Researcher: The starting design is a nanobody against a bacterial phosphotransferase system HPr-related protein. How does it sit on the target?

Target sequence: MNAEERSAGESTSKPSLVVSEVLVQNKLGIHARPAAMFVKIANRYESDIRVEKDGEEVNGKSIMGVMLLAASKGSKLKITAVGRDAKEAVEALVKLVNTKFGEDS

Starting design: QVQLQESGGGLVQAGGSLRLSCAASGSTSTINVTGWYRQAPGKEREFVAAIWDESNAYYRDSVKGRFTISRDNAKNTVYLQMNSLKPEDTAVYYCAAPVDIPGDFYLYWGQGTQVTVSS

Structure prediction before any mutation:
Amino acid sequence: MNAEERSAGESTSKPSLVVSEVLVQNKLGIHARPAAMFVKIANRYESDIRVEKDGEEVNGKSIMGVMLLAASKGSKLKITAVGRDAKEAVEALVKLVNTKFGEDS
Amino acid sequence: QVQLQESGGGLVQAGGSLRLSCAASGSTSTINVTGWYRQAPGKEREFVAAIWDESNAYYRDSVKGRFTISRDNAKNTVYLQMNSLKPEDTAVYYCAAPVDIPGDFYLYWGQGTQVTVSS
């Protein structure tokens, strides 16, 4: 059932370029605590991660960068990642944003 | 809408070099990263390299030190310099970039350029 390169029997991430869009839904938007949470998760991954809002791109692993987005509730973010764990990284960050950084409770 | 066009493929002996180009046209202001993938007959498409709009680059391990990705922002063109080519580098090479569509994102792919490395 193996094709060459299909890695049957070996579960490793393959390097890729991944992009996803997510909407900021928490009431206070991305202030210091959500920014710190985002950066903490982003730094778990080897991939290069960038976040864009309204044409302004920042380093997703930099708390200063993420704070500079000044993303309020309703902001549309583009998360782009390149690297061997890019898919996993984007999925984790999208989940964090979609669960409102744990703030609505 | 974005269009991507690859060029520079061809036949080369092992140990040789080729330079691929990926020219972007259309609504290119939304492109922040461009990647190269390749697909050999009967294999899945695989990532080769990518370059961000500020020229930071990433390579799959098997091409590091042999391939160099670069960009000319004024020409909306990304290059892949391939040195020390091996028969296993034989594939159709595609460039790809994220594009924005209503409610979602996906990669737009060029048509491909054939690279054949003979022993």

Modeller: The structures and binding effects here are a model's predictions, plausible but unmeasured. Numbering runs sequentially along each chain, with no antibody scheme.

The binder lies across the target's strands. Its Val33, Pro98 and Leu107 gather around target Leu17, whose backbone forms a hydrogen bond with binder Tyr37. Binder Phe47, Ala50, Trp52 and Tyr58 cover target Val82, while CDR3 reaches target Val19. Salt bridges join binder Glu44 to target Lys14 and binder Glu54 to target Arg50. Each variant is compared with the template, meaning the best design so far.

Researcher: What does W52Q do in CDR2?

Modeller: It is expected to make a far weaker binder. Trp52 lies against target Asp48, Arg50, Thr80 and Val82 and hydrogen-bonds to Asp48. With glutamine, no reliable binding arrangement emerges. Glutamine can donate a hydrogen bond, but probably cannot replace the broad surface of the indole.

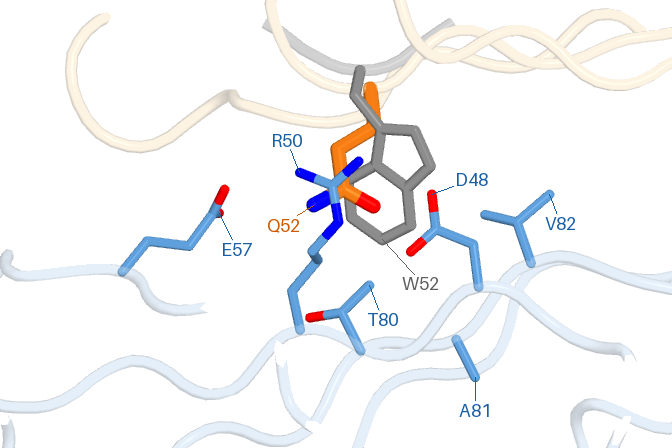
W52Q is laid onto the template's pose, with the old side chain gray, the new one orange, and target residues including Asp48, Arg50, Thr80 and Val82 blue. Here and below, any dashes link polar atoms that lie close in one sampled model; the text goes by what most predictions agree on, which may be fewer bonds.

Researcher: And F105S, in CDR3?

Modeller: This variant is expected to be a stronger binder and becomes the template. Phe105 rests on target Val19, Glu21 and Lys78, whereas serine keeps only Val19. Elsewhere, binder Glu44 loses its salt bridge to target Lys14. Lost contacts do not explain a gain, though a small polar group may suit those charged neighbours better than a phenyl ring.

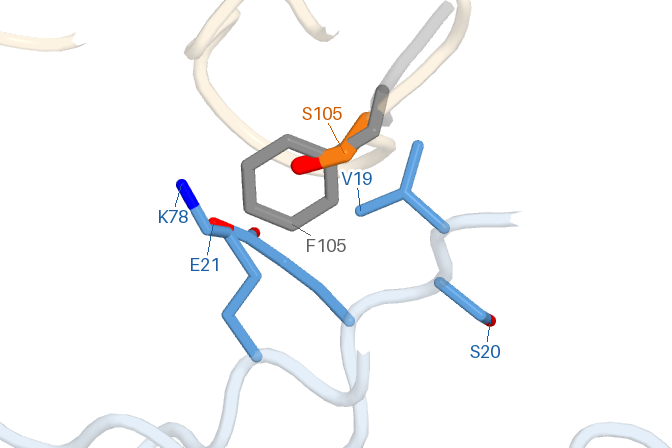
F105S is shown with target Val19, Ser20, Glu21 and Lys78.

Researcher: How does G35F fare in CDR1?

Modeller: A much weaker binder is expected. Gly35 only grazes target Leu17, and the phenylalanine variant cannot be placed with confidence. Any space between this position and the leucine is probably too small for a ring.

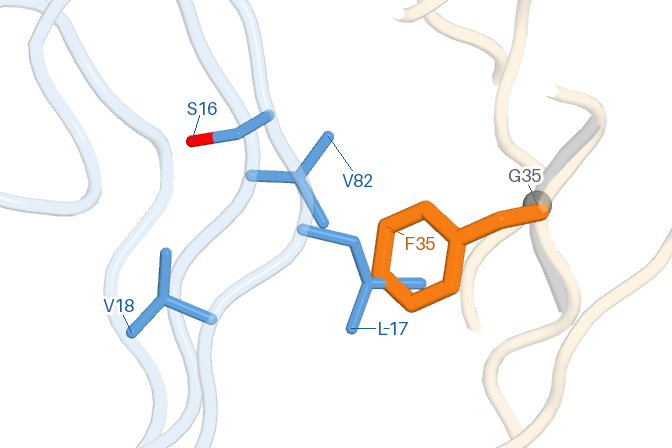
G35F is overlaid on the template's pose beside target Ser16, Leu17, Val18 and Val82.

Researcher: What about W52E?

Modeller: That is expected to bind far more weakly. Tryptophan's packing and its hydrogen bond to target Asp48 give way to an uncertain pose. Glutamate offers little nonpolar surface and would bring negative charge near that aspartate, both plausible costs.

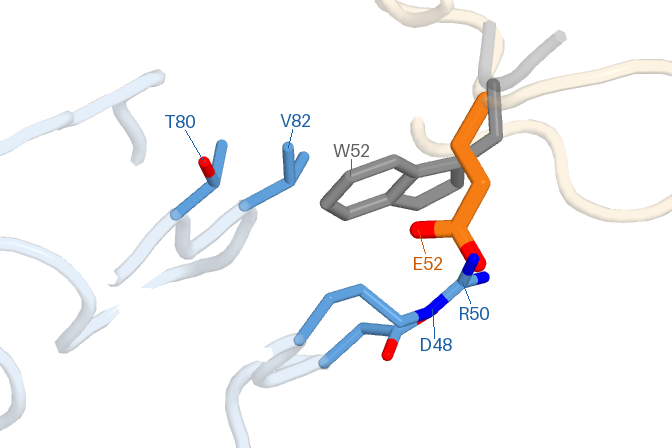
W52E is laid onto the template's pose with target Asp48, Arg50, Thr80 and Val82.

Researcher: What happens with V33Y in CDR1?

Modeller: The prediction is a far weaker binder. Val33 nestles against target Leu17, while tyrosine leaves the complex poorly defined. A compact aliphatic side chain seems to fit here, and a long aromatic one may hold the surfaces apart.

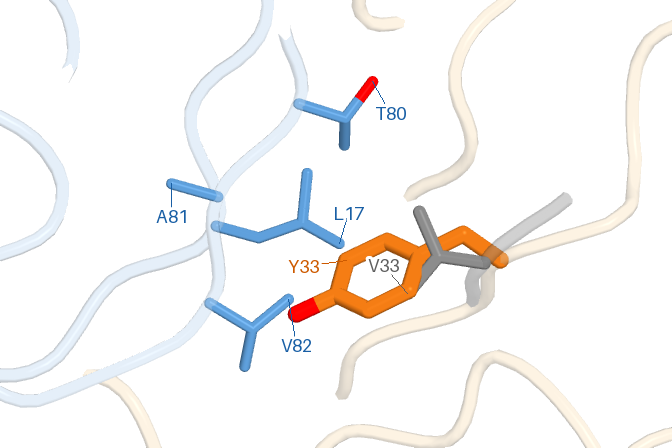
V33Y appears on the template's pose near target Leu17, Thr80, Ala81 and Val82.

Researcher: And the CDR2 change E54Q?

Modeller: It is expected to be a much weaker binder. Glu54 forms a salt bridge with target Arg50, although it also sits near the negative target Glu57. Glutamine keeps roughly the shape without the charge, and yields no dependable pose. This suggests that the attraction to arginine outweighs the nearby repulsion.

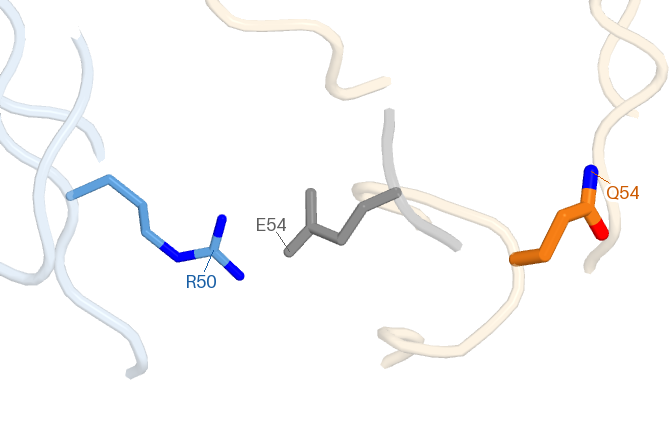
E54Q is superimposed on the template's pose next to target Arg50.

Researcher: What does A96F do at the base of CDR3?

Modeller: Binding is expected to be far weaker. Ala96 just brushes target Leu17, and with phenylalanine the binder's placement becomes doubtful. A light contact need not mean spare room, and the ring probably crowds the leucine or the binder's own side chains.

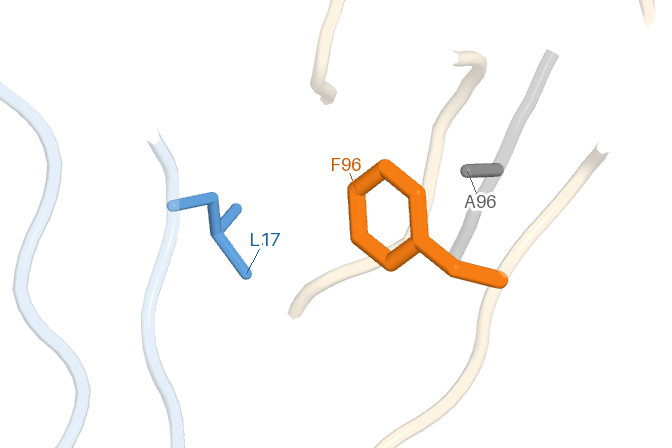
A96F is shown beside target Leu17.

Researcher: How does W52Y compare with the template?

Modeller: It is expected to be a far weaker binder. Tyrosine is aromatic and can donate a hydrogen bond, yet no convincing pose results. Tryptophan's larger ring system may be needed to cover target Arg50, Thr80 and Val82 while also bonding to Asp48.

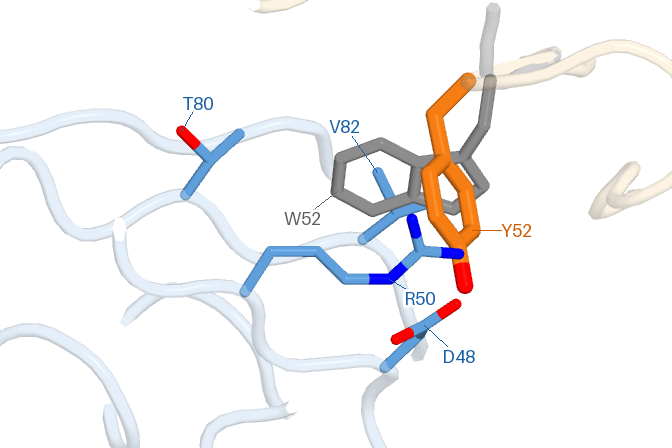
W52Y is overlaid on the template's pose with target Asp48, Arg50, Thr80 and Val82.

Researcher: What about Y106L in CDR3?

Modeller: This change is expected to give a much weaker binder. Tyr106 makes only glancing contact with target Val19, but the leucine variant has no trustworthy placement. That faint contact does not account for so large a loss.

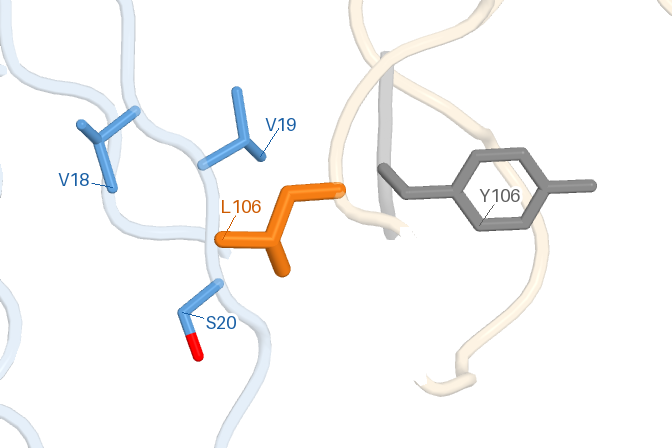
Y106L is shown with target Val18, Val19 and Ser20.

Researcher: And next door, L107W?

Modeller: A far weaker binder is predicted. Leu107 sits against target Leu17, a natural pairing of aliphatic side chains, and tryptophan leaves the docking uncertain. It is hydrophobic too, but presumably too bulky for the cluster around that leucine.

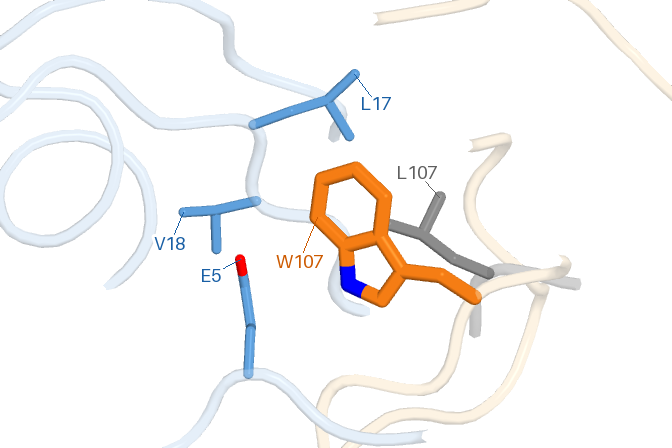
L107W appears with target Glu5, Leu17 and Val18.

Researcher: What does V33R do?

Modeller: It is expected to weaken binding greatly. Valine's contact with target Leu17 gives way to a complex with no settled arrangement. Arginine is long and charged, so it probably fits poorly against the leucine and is costly to shield from water.

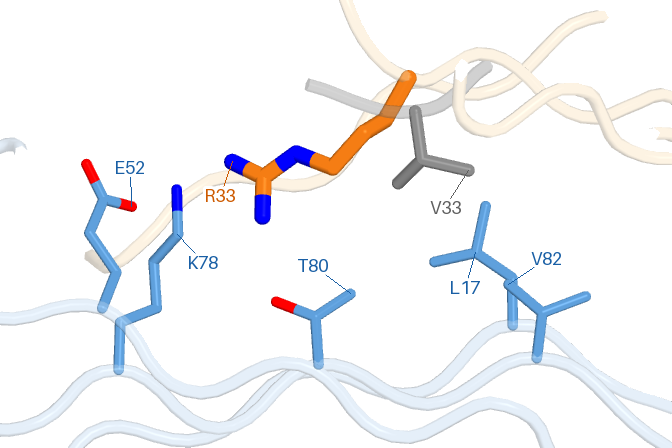
V33R is laid onto the template's pose among target Leu17, Glu52, Lys78, Thr80 and Val82.

Researcher: How does P98G fare in CDR3?

Modeller: The variant is expected to be a much weaker binder. In the template, Pro98 leans on target Val19, while with glycine the pose is unreliable. The change removes a nonpolar ring and frees the backbone, so lost packing and a looser loop could both contribute.

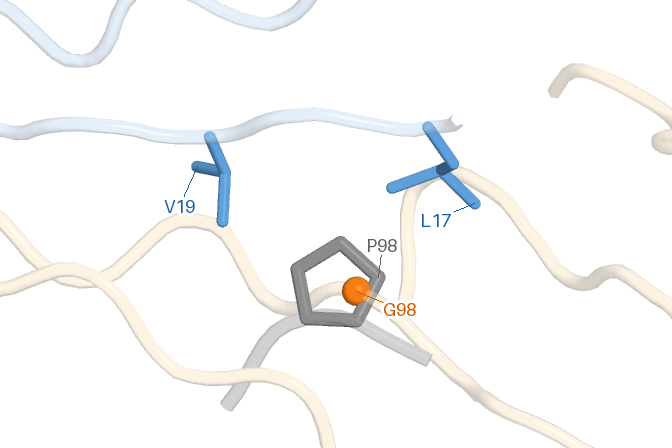
P98G is superimposed on the template's pose beside target Leu17 and Val19.

Researcher: What happens with G35A?

Modeller: A stronger binder is expected, and the change joins F105S in the template. Where glycine hardly reaches target Leu17, alanine packs against it. Its methyl group seems to fill a small hydrophobic gap that could not hold phenylalanine.

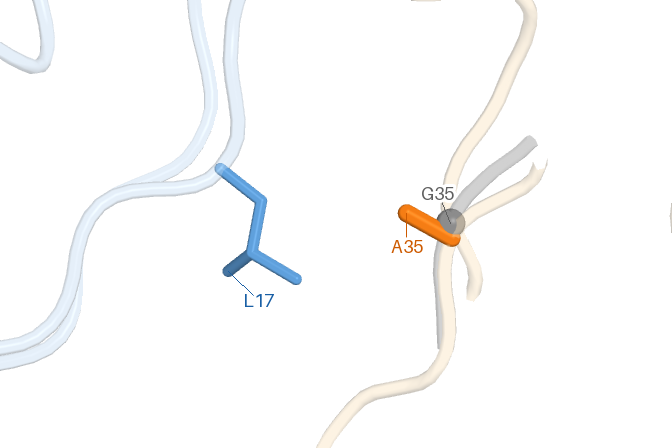
G35A is shown with target Leu17.

Researcher: And S55G, in CDR2?

Modeller: This is expected to be a stronger binder, so it becomes the template. Neither serine nor glycine keeps a steady contact with the target, which leaves the gain unexplained by direct interactions. Glycine allows backbone angles that other residues find difficult, and might ease the turn near binder Trp52 and Glu54.

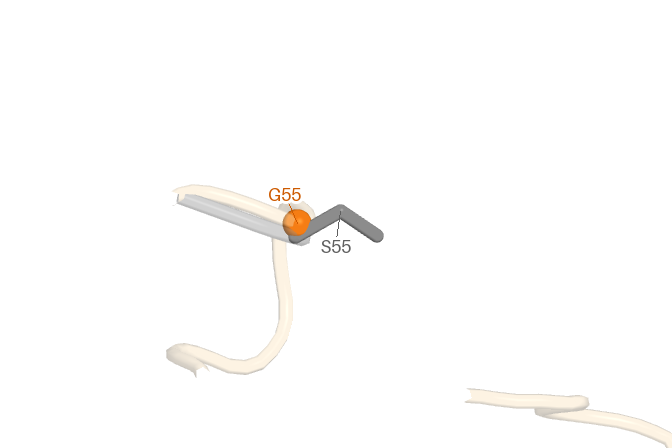
S55G is shown with no target residue close enough to be drawn.

Researcher: What about Y106N?

Modeller: Predicted binding is about the same, and the template keeps tyrosine. Both side chains merely skim target Val19. The ring therefore seems dispensable in this template. The earlier loss with leucine may reflect something particular to that residue or to the template it was made in.

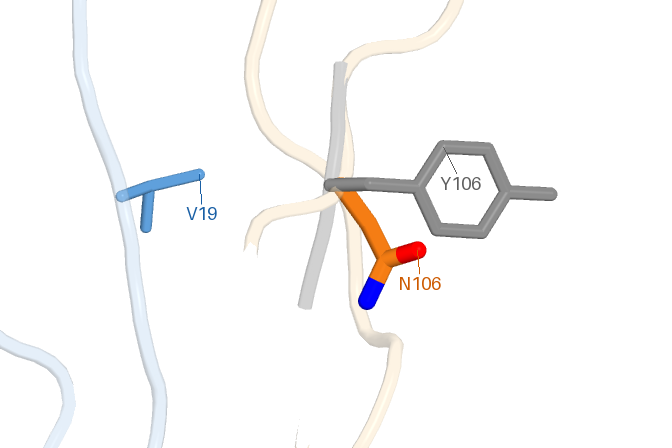
Y106N appears beside target Val19.

Researcher: How does V33F turn out?

Modeller: It is expected to be a far weaker binder. Valine still rests on target Leu17 in this template, and phenylalanine yields no credible pose. Since it lacks tyrosine's hydroxyl and arginine's charge, excess size is the likeliest problem common to all three.

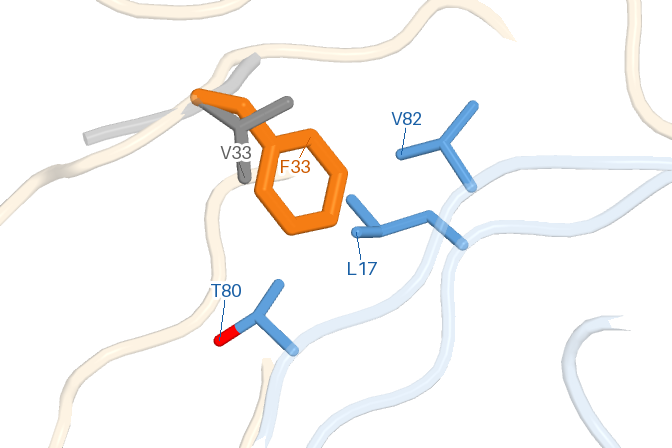
V33F is overlaid on the template's pose with target Leu17, Thr80 and Val82.

Researcher: What does I101N do in CDR3?

Modeller: It is expected to bind about as well as the template, which stays as it is. Isoleucine and asparagine each make only marginal contact with target Glu21. The position probably lies too far out for this difference in polarity to matter.

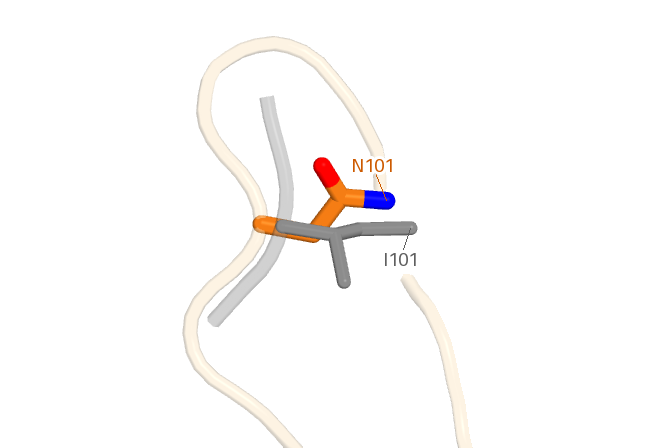
I101N is shown without target residues, as none is near enough to draw.

Researcher: And A35G?

Modeller: The reversal is expected to give a weaker binder, so alanine stays. Packing against target Leu17 fades to a light touch, and binder Asn56 loses a hydrogen bond to target Asp48. This supports a role for the methyl group, which may also help seat CDR2.

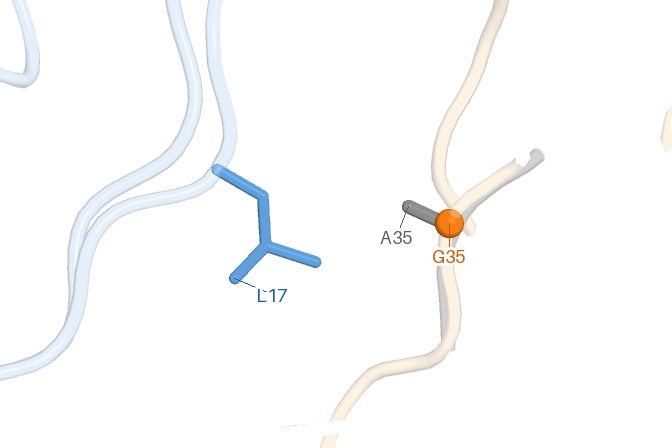
A35G is shown next to target Leu17.

Researcher: What about S105T?

Modeller: Expected binding is essentially unchanged, and serine is kept. In this template, Ser105 touches target Val19 and Ser20 and hydrogen-bonds to Glu21. Threonine meets target Val19 and Lys78 without that bond, while binder Asp100 is no longer close to the like-charged target Glu21. These losses and gains may roughly cancel.

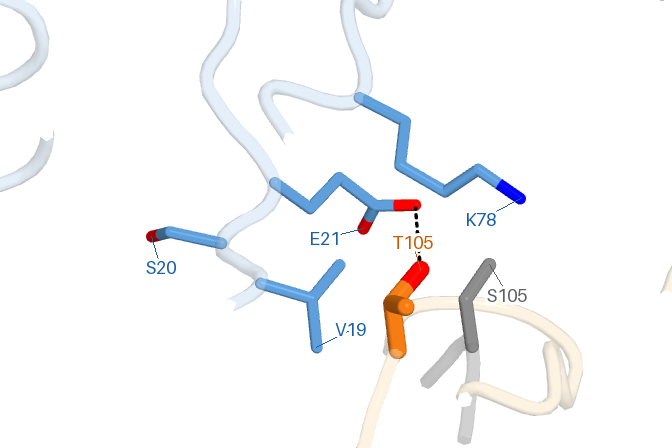
S105T appears with target Val19, Ser20, Glu21 and Lys78.

Researcher: Which design comes out best overall?

Modeller: The one carrying G35A+S55G+F105S, which is expected to be a far stronger binder than the start and has a confidently predicted interface.

Final design: QVQLQESGGGLVQAGGSLRLSCAASGSTSTINVTAWYRQAPGKEREFVAAIWDEGNAYYRDSVKGRFTISRDNAKNTVYLQMNSLKPEDTAVYYCAAPVDIPGDSYLYWGQGTQVTVSS

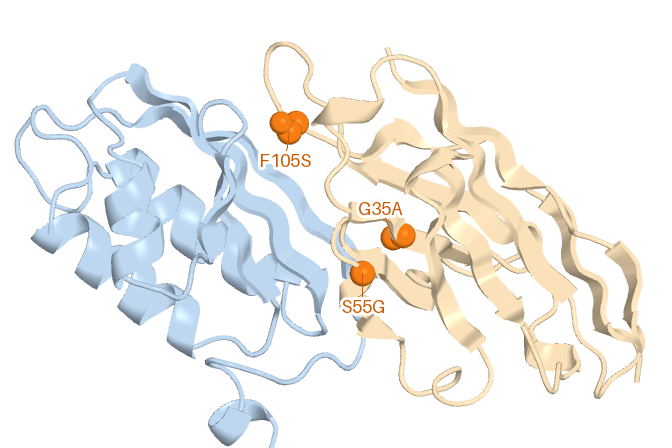
The whole final complex has the target in pale blue and the binder in pale orange, with side chains that differ from the start as orange spheres.

Researcher: So what does this target want from a binder?

Modeller: The predictions favor a close fit around two hydrophobic residues. Target Leu17 suits modest aliphatic side chains: binder Val33, Ala35 and Leu107, with Ala96 nearby. Target Val82 is covered by binder Phe47, Ala50, Tyr58 and Trp52, and even tyrosine does not stand in for that tryptophan. Alongside, target Val19 is met by binder Pro98 and a small hydroxyl-bearing residue at 105, either serine or threonine. Glycine is favored over serine at binder position 55, perhaps for loop shape.

Among polar contacts, the predictions favor keeping binder Glu54 charged opposite target Arg50. The final model also has hydrogen bonds from binder Asn32, Tyr37 and Asn56 to target Glu57, the Leu17 backbone and Asp48, respectively. Salt bridges link binder Glu44 and Asp100 to target Lys14 and Lys78, though no variant tests these five binder positions directly.

The changes to avoid are bulky side chains at binder positions 33, 35, 96 and 107, loss of Trp52, a neutral amide at 54, glycine at 98 and, for unclear reasons, leucine at 106. On this surface, the predictions favor side chains sized to the available space over larger ones.